The target is the endolytic peptidoglycan transglycosylase RlpA from Comamonadaceae, an enzyme that cuts bacterial cell wall glycan. The sequence used may be just one domain of it.

Target sequence: MSSRAALLLALAAALWLGGCSTTREPSPSDLGLPGSWDGPGGGSEIERGMASWYGQQFQGRRTASGEPFDRHALTAAHKTLPFGTWVRVRHLGTGQEVVVRINDRGPFAKGRVIDLSQAAASAIGLIQSGTARVVLLRP

The binder is a 68-residue minibinder, and it starts as: QWTERAERYIQRLMDRAYDRLERRFGANFDLRAVPDGRDYLFYFKDRRRNEQKWYTERELNRFIDRLQ

Predicted structure:
């Protein structure tokens, strides 16, 4: 029977909400784009593939970057992008986007390109389906 | 933070594990590597049975080897 020390970091999760929108959000028409849901910050495409998400089972455990996982933070796992890289994730089914910071490694399943924190997955409508096709963009 | 050597090793292990697990479980599992001090722990979930288990690296290797 192997004994492993229980890993626990008690870290208060910061709730991240989009701030109060007292200023008008830019829309595609403001930027002269055709009626597209891509949004104004579309950078170059990094890759496409399936996304999934991970949550409560990993809360407080260290990620591959050493940072504790916080299901409420806008973070993600990627196989190769440097830790600290910001990535815009667009759900191809819902059209919703979220910008996440890479702080972990994986996923390792074929065809899967990113695993989102629970908060990031919720922001793009990924929770119920568990997986969805996404495109990863520079922010 | 994982070293480059650690990342390559974990990637090879996870690729092999996924290949075996997909043959046995189809898409109905989760597997994730987690740092644990200088070692690693591996979370496995059998989605059909809703059962989960944490493995050491040695235990994971034994598990996937038995799936051959």
């Amino acid at each position: 029977m192997s004994s492993r020390a229980a890993l626990l970091l008690a870290l208060a999760a910061a709730l991240w909400l989009g701030g109060c929108s007292t200023t008008r959000e830019p829309s595609p028409s403001d930027l002269g784009l055709p009626g597209s849901w891509d949004g104004p910050g579309g950078g170059s495409e990094i890759e496409r593939g399936m996304a999934s998400w991970y949550g409560q089972q990993f809360q407080g455990r260290r990620t591959a970057s050493g940072e504790p996982f916080d299901r409420h933070a806008l973070t993600a796992a990627h196989k190769t992008l440097p830790f600290g890289t910001w990535v815009r994730v667009r759900h191809l089914g819902t059209g919703q986007e979220v910008v996440v910071r890479i702080n972990d490694r994986g996923p390792f399943a074929k065809g899967r390109v990113i695993d989102l924190s629970q908060a990031a997955a919720s922001a793009i409508g990924l929770i119920q389906s568990g997986t969805a096709r996404v495109v990863l963009l520079r922010p | 933070q994982w070293t480059e050597r650690a990342e390559r090793y974990i990637q090879r292990l996870m690729d092999r594990a996924y290949d075996r697990l997909e043959r046995r479980f189809g898409a109905n599992f989760d597997l994730r590597a987690v740092p644990d001090g200088r070692d690693y722990l591996f979370y496995f979930k059998d989605r059909r049975r809703n059962e989960q288990k944490w493995y050491t690296e040695r235990e994971l290797n034994r598990f996937i080897d038995r799936l051959q």

The target's site combines a helix bearing Gln57 and Phe58, strands bearing Tyr54, Arg61 and Asp115, and loops bearing Ala64, Asp104, Arg105, Phe108 and Lys110. All structures and binding outcomes here are predicted from models of the complex rather than measured. Each step makes one mutation in the current lead, the best design so far, and is compared with it.

## Step 1: Ile10→Asn

Q: Ile10, in the binder's first helix, only grazes the target's Phe108. What does Ile10→Asn do?

A: It is predicted to be strongly deleterious, and the starting design remains the current lead. No reliable binding pose emerges. A polar amide is probably a poor neighbour for the aromatic ring, and asparagine also tends to weaken helices.

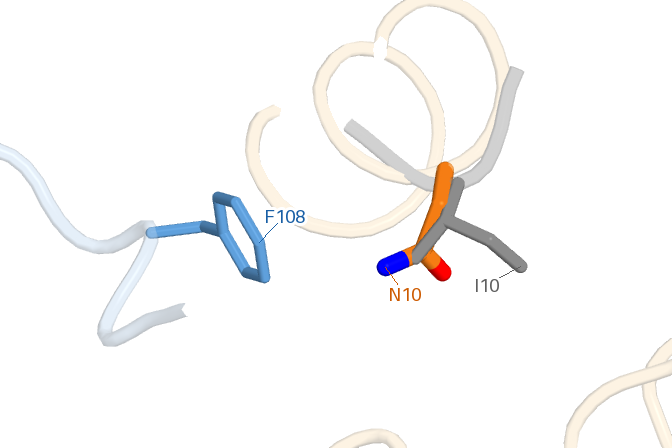
Ile10→Asn beside the target's Phe108, with the old side chain gray, the new one orange and target residues blue. Each close-up shows one of several predicted models, with close polar atoms joined by dashes; some don't hold up in repeat predictions, and the text doesn't count them.

## Step 2: Trp2→Asp

Q: The binder's Trp2, in its opening loop, rests against the target's Ala64 and Arg105 and shares a backbone hydrogen bond with Ala64. How does Trp2→Asp fare?

A: The mutation is predicted to be severely damaging and is dropped. The complex becomes uncertain. Aspartate could in principle pair with arginine, but it probably cannot replace the broad surface of the indole ring.

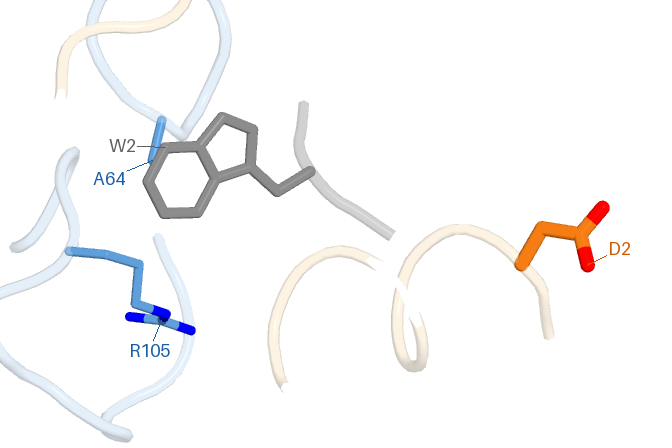
Trp2→Asp near the target's Ala64 and Arg105, with the variant laid onto the earlier pose.

## Step 3: Glu7→Asp

Q: Glu7, in the binder's first helix, lies against the target's Arg105 and forms a salt bridge with it. What follows from Glu7→Asp?

A: This is predicted to be highly deleterious, so Glu7 stays. The binder cannot be placed with confidence. The charge is unchanged, which suggests that glutamate's extra methylene matters, for reach or for helix stability.

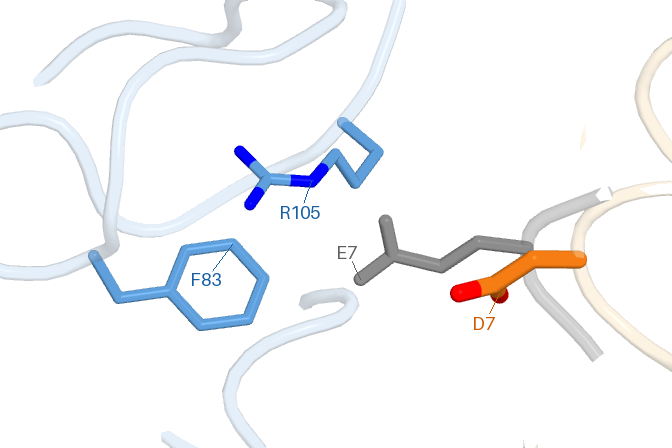
Glu7→Asp with the target's Phe83 and Arg105.

## Step 4: Leu41→Phe

Q: Leu41, on the binder's second strand, brushes the target's Arg61. What is the effect of Leu41→Phe?

A: It is predicted to be very damaging and is set aside. No dependable pose is found. So faint a contact explains little, though the larger ring may crowd its neighbours.

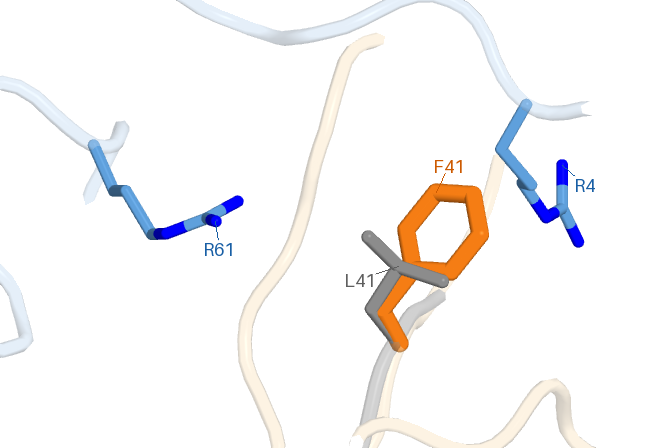
Leu41→Phe near the target's Arg4 and Arg61, with the variant laid onto the earlier pose.

## Step 5: Gln1→Asn

Q: The binder's first residue, Gln1, sits against the target's Ser65 and Phe83. What happens with Gln1→Asn?

A: The change is predicted to be strongly deleterious and is not kept. Asn1 makes no lasting target contact, and the binder's Trp2 loses both its hydrogen bond to Ala64 and its packing on Arg105. The shorter side chain may leave this end of the binder unanchored.

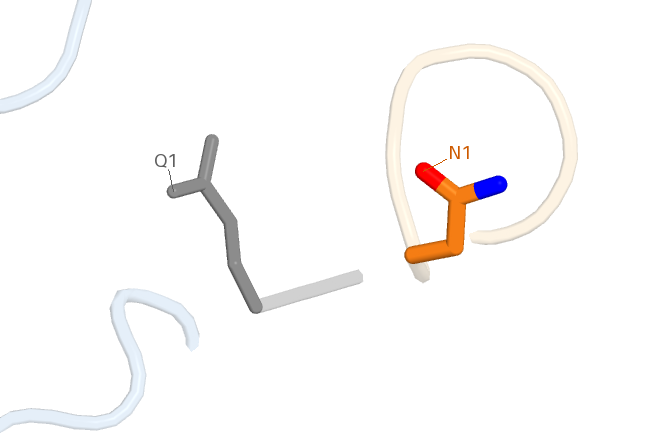
Gln1→Asn, with the old binder laid onto the new pose and no target residue close enough to draw.

## Step 6: Ala6→Asp

Q: Ala6, in the binder's first helix, has no consistent contact with the target. What does Ala6→Asp bring?

A: It is predicted to be strongly beneficial, and this design becomes the current lead. Asp6 also stays clear of the target, and the binder's Val34 loses its contact with Arg61, so the contacts do not explain the gain. A negative charge near the start of a helix can stabilize it, which is one possible cause.

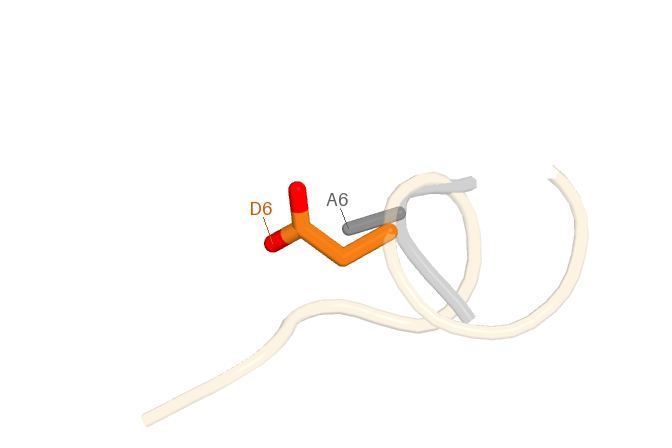
Ala6→Asp, with no target residue close enough to draw.

## Step 7: Glu22→Trp

Q: Glu22, further along the binder's first helix, only just reaches the target's Lys110. How does Glu22→Trp compare?

A: It is predicted to be severely damaging, so the current lead stands. Trp22 finds no stable partner, and the binder's Tyr18 comes off the target's Phe108. Even a loosely placed negative charge may be useful near Lys110.

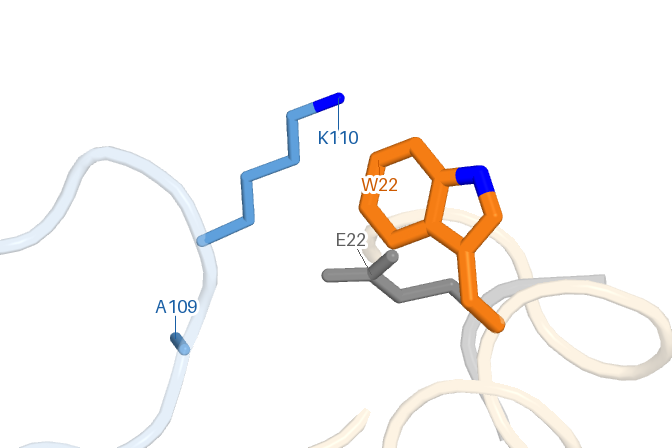
Glu22→Trp beside the target's Ala109 and Lys110.

## Step 8: Glu7→Trp

Q: The binder's Glu7 still forms its salt bridge with the target's Arg105. What comes of Glu7→Trp?

A: The mutation is predicted to be deleterious and is discarded. Trp7 hydrogen-bonds to the target's Lys79 backbone and lies against Lys79, Arg105 and Phe108. However, the salt bridge is gone, the binder's Gln11 leaves Phe108, and its Arg32 loses a hydrogen bond to the Arg105 backbone. The added surface apparently cannot offset these losses.

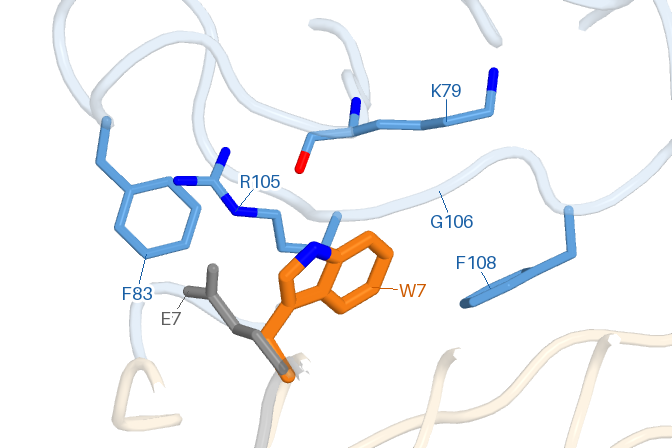
Glu7→Trp among the target's Lys79, Phe83, Arg105 and Phe108.

## Step 9: Glu22→Arg

Q: The binder's Glu22 lightly touches the target's Lys110. What does Glu22→Arg do?

A: Reversing the charge is predicted to be highly damaging, and Glu22 stays. The model gives no trustworthy pose. Arginine removes a likely attraction to Lys110 and may add repulsion.

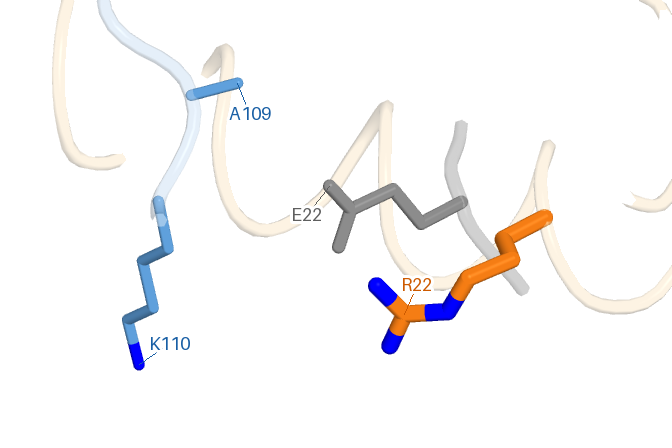
Glu22→Arg near the target's Ala109 and Lys110.

## Step 10: Arg32→His

Q: Arg32, on the binder's first strand, packs against the target's Tyr54, Phe58 and Asp115. It also forms salt bridges with Asp104 and Asp115 and a hydrogen bond to the Arg105 backbone. How does Arg32→His fare?

A: It is predicted to be deleterious and is not carried forward. His32 keeps both aromatic contacts and hydrogen-bonds to Asp104, but makes neither salt bridge. Shorter and mostly uncharged, it probably satisfies only part of this acidic, aromatic pocket.

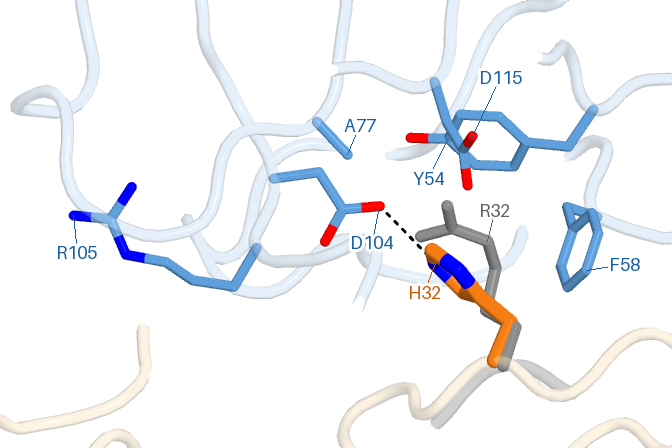
Arg32→His among the target's Tyr54, Phe58, Asp104, Arg105 and Asp115.

## Step 11: Glu7→Tyr

Q: What happens when Glu7→Tyr replaces the binder's salt-bridge partner for the target's Arg105?

A: The result is predicted to be strongly deleterious, and the current lead is unchanged. Like tryptophan, Tyr7 hydrogen-bonds to the target's Lys79 backbone and touches Lys79, Arg105 and Phe108. Together, the aspartate, tryptophan and tyrosine variants suggest that this position needs both negative charge and glutamate's length.

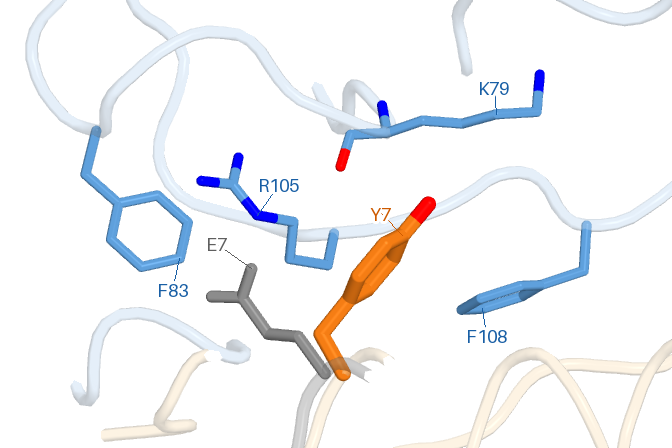
Glu7→Tyr with the target's Lys79, Phe83, Arg105 and Phe108.

## Step 12: Pro35→Ile

Q: Pro35, on the binder's first strand, nestles against the target's Arg62, Thr63 and Ala64. What is the effect of Pro35→Ile?

A: It is predicted to be very damaging, so proline remains. Ile35 keeps all three contacts and adds a backbone hydrogen bond with Arg62, which leaves the loss unexplained at the interface. Proline's rigid ring may help hold the binder's backbone in shape.

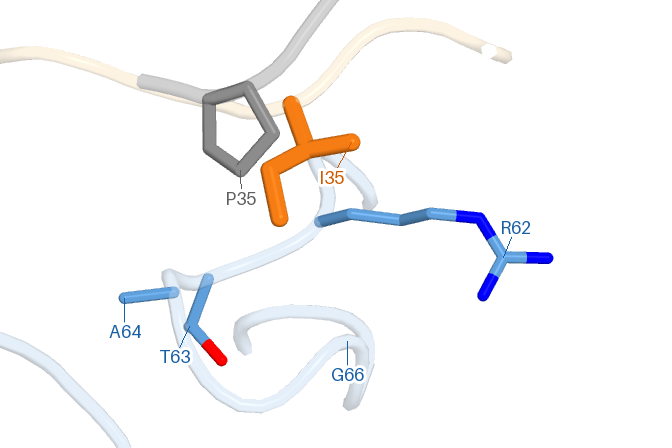
Pro35→Ile against the target's Arg62, Thr63 and Ala64.

## Step 13: Arg32→Ala

Q: The binder's Arg32 bridges the target's Asp104 and Asp115 beside Tyr54 and Phe58. What follows from Arg32→Ala?

A: This is predicted to be severely deleterious and is dropped. No convincing pose remains. Alanine presumably gives up even the packing and hydrogen bonding that histidine retained, consistent with its larger penalty.

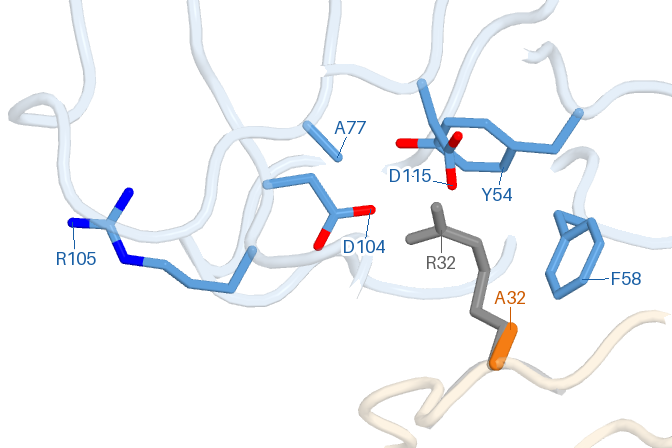
Arg32→Ala near the target's Tyr54, Phe58, Asp104 and Asp115, with the variant laid onto the earlier pose.

## Step 14: Ile10→Lys

Q: In the current lead, the binder's Ile10 rests on the target's Phe108. What does Ile10→Lys do?

A: It is predicted to be highly damaging, and Ile10 is retained. The binder's placement becomes unreliable. Lysine suits helices better than asparagine does, so their shared result points to a need for a hydrophobic side chain.

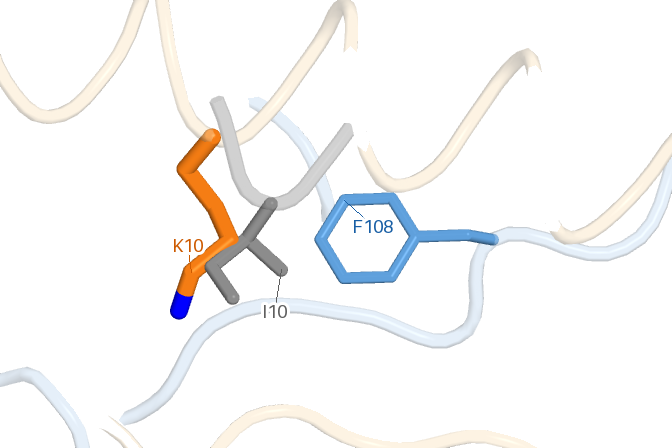
Ile10→Lys beside the target's Phe108.

## Step 15: Tyr43→Val

Q: Tyr43, on the binder's second strand, covers the target's Gln57 and Phe58 and hydrogen-bonds to Gln57. How does Tyr43→Val compare?

A: The mutation is predicted to be strongly deleterious and is not kept. Val43 touches only Phe58. The binder's Arg32 loses its bonds to Asp104 and the Arg105 backbone and approaches the positive Arg112, although its Asp30 gains a salt bridge to that arginine. Tyrosine's ring and hydroxyl may help keep the sheet seated.

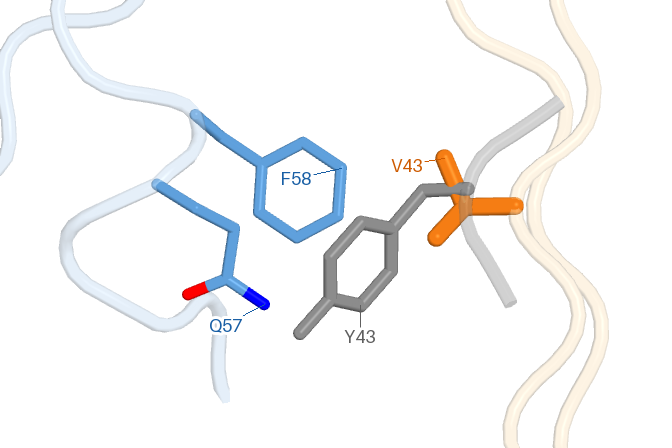
Tyr43→Val with the target's Gln57 and Phe58.

## Step 16: Arg47→Tyr

Q: Arg47, in a binder loop, skims the target's Ser52. What comes of Arg47→Tyr?

A: It is predicted to be severely damaging, so the current lead stands. Tyr47 makes no persistent contact. The binder's Arg32 loses its contacts with Tyr54, Asp104 and the Arg105 backbone, instead bonding to the target's Trp53 backbone and nearing Arg112, which gains a salt bridge with the binder's Asp30. The harm may come indirectly, from displacing Arg32.

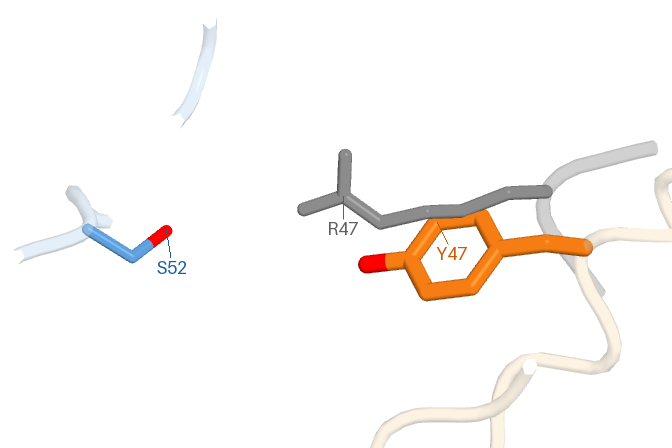
Arg47→Tyr near the target's Ser52.

## Step 17: Gln1→Glu

Q: The binder's Gln1 lies against the target's Ser65 and Phe83. What happens with Gln1→Glu?

A: It is predicted to be deleterious and is set aside. Glu1 keeps both contacts, and the binder's Asp19 gains a salt bridge with the target's Lys110, so the contacts offer no clear cause. Taken with asparagine, the result suggests a preference for a side chain that is both long and neutral.

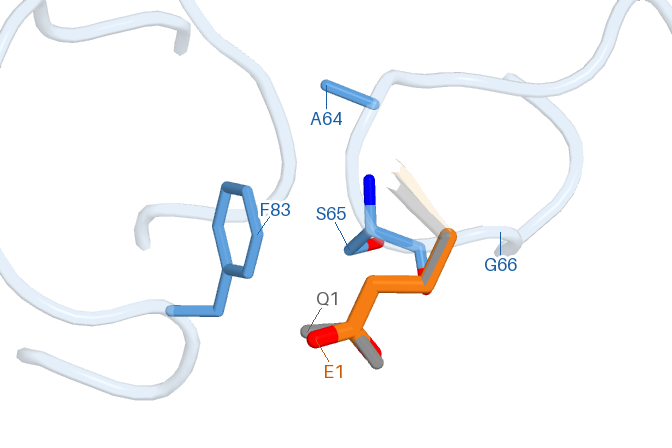
Gln1→Glu near the target's Ala64, Ser65 and Phe83.

## Step 18: Tyr18→Val

Q: Tyr18, in the binder's first helix, leans on the target's Phe108 and Ala109. How does Tyr18→Val fare?

A: It is predicted to be advantageous, and the design becomes the current lead. Val18 keeps both contacts and adds Lys110. The binder's Asp19 gains a salt bridge with Lys110, while its Phe29 packs against Ala109 and hydrogen-bonds through its backbone to Arg112. The smaller side chain may let the binder settle closer to this loop.

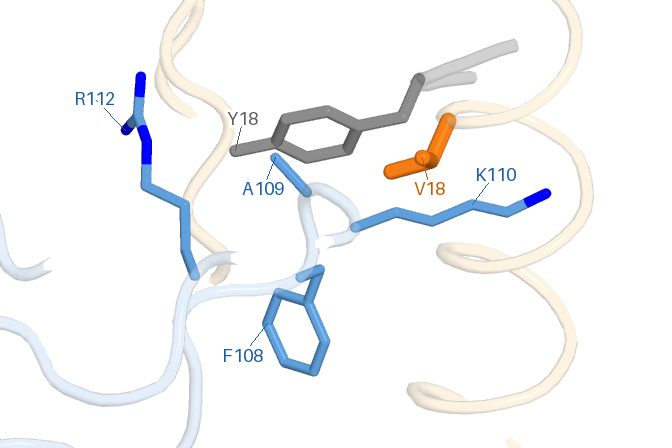
Tyr18→Val with the target's Phe108, Ala109, Lys110 and Arg112.

## Step 19: Glu22→Met

Q: The binder's Glu22 now forms a salt bridge with the target's Lys110. What does Glu22→Met do?

A: The change is predicted to be strongly deleterious, and Glu22 stays. Met22 holds no regular contact with the target. Methionine is similar in size, so the missing negative charge is the likely cause, as with tryptophan and arginine.

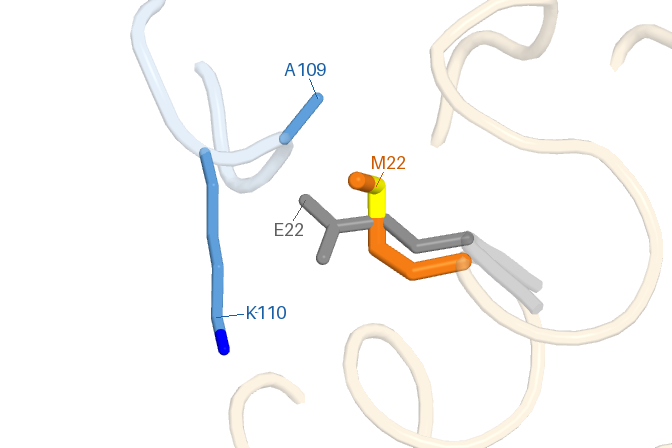
Glu22→Met beside the target's Ala109 and Lys110.

## The final design

The best design overall carries Ala6→Asp and Tyr18→Val. It is predicted to be a large improvement on the start, and its interface is modelled with confidence.

Final sequence: QWTERDERYIQRLMDRAVDRLERRFGANFDLRAVPDGRDYLFYFKDRRRNEQKWYTERELNRFIDRLQ

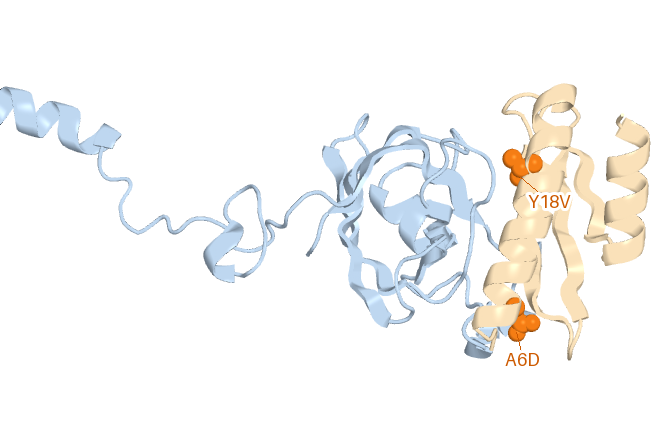
The whole final complex, with the target pale blue, the binder pale orange and the side chains that differ from the start as orange spheres.

## What this target wants

The predictions favor three charge pairings. The binder's Arg32 reaches the target's Asp104 and Asp115 beside Tyr54 and Phe58, its Glu7 pairs with Arg105, and its Glu22 pairs with Lys110, joined there by the untested Asp19.

They also favor hydrophobic cover for the target's Phe108, supplied by the binder's Ile10, a compact Val18 and the untested Met14. The target's Gln57 and Phe58 suit a ring that can hydrogen-bond, as Tyr43 does. Around the target's Ala64 and Ser65, the preferred binder residues are a long, neutral Gln1, a broad Trp2 and a rigid Pro35. Asp6, Leu41 and Arg47 are favored too, though direct contacts do not explain why.

The predictions argue against shortening or neutralizing Glu7 or Arg32, removing the negative charge at binder position 22, and putting polar residues at position 10. Extra contacts alone are a poor guide, since aromatics at position 7 and isoleucine at position 35 add them and are still predicted to be damaging.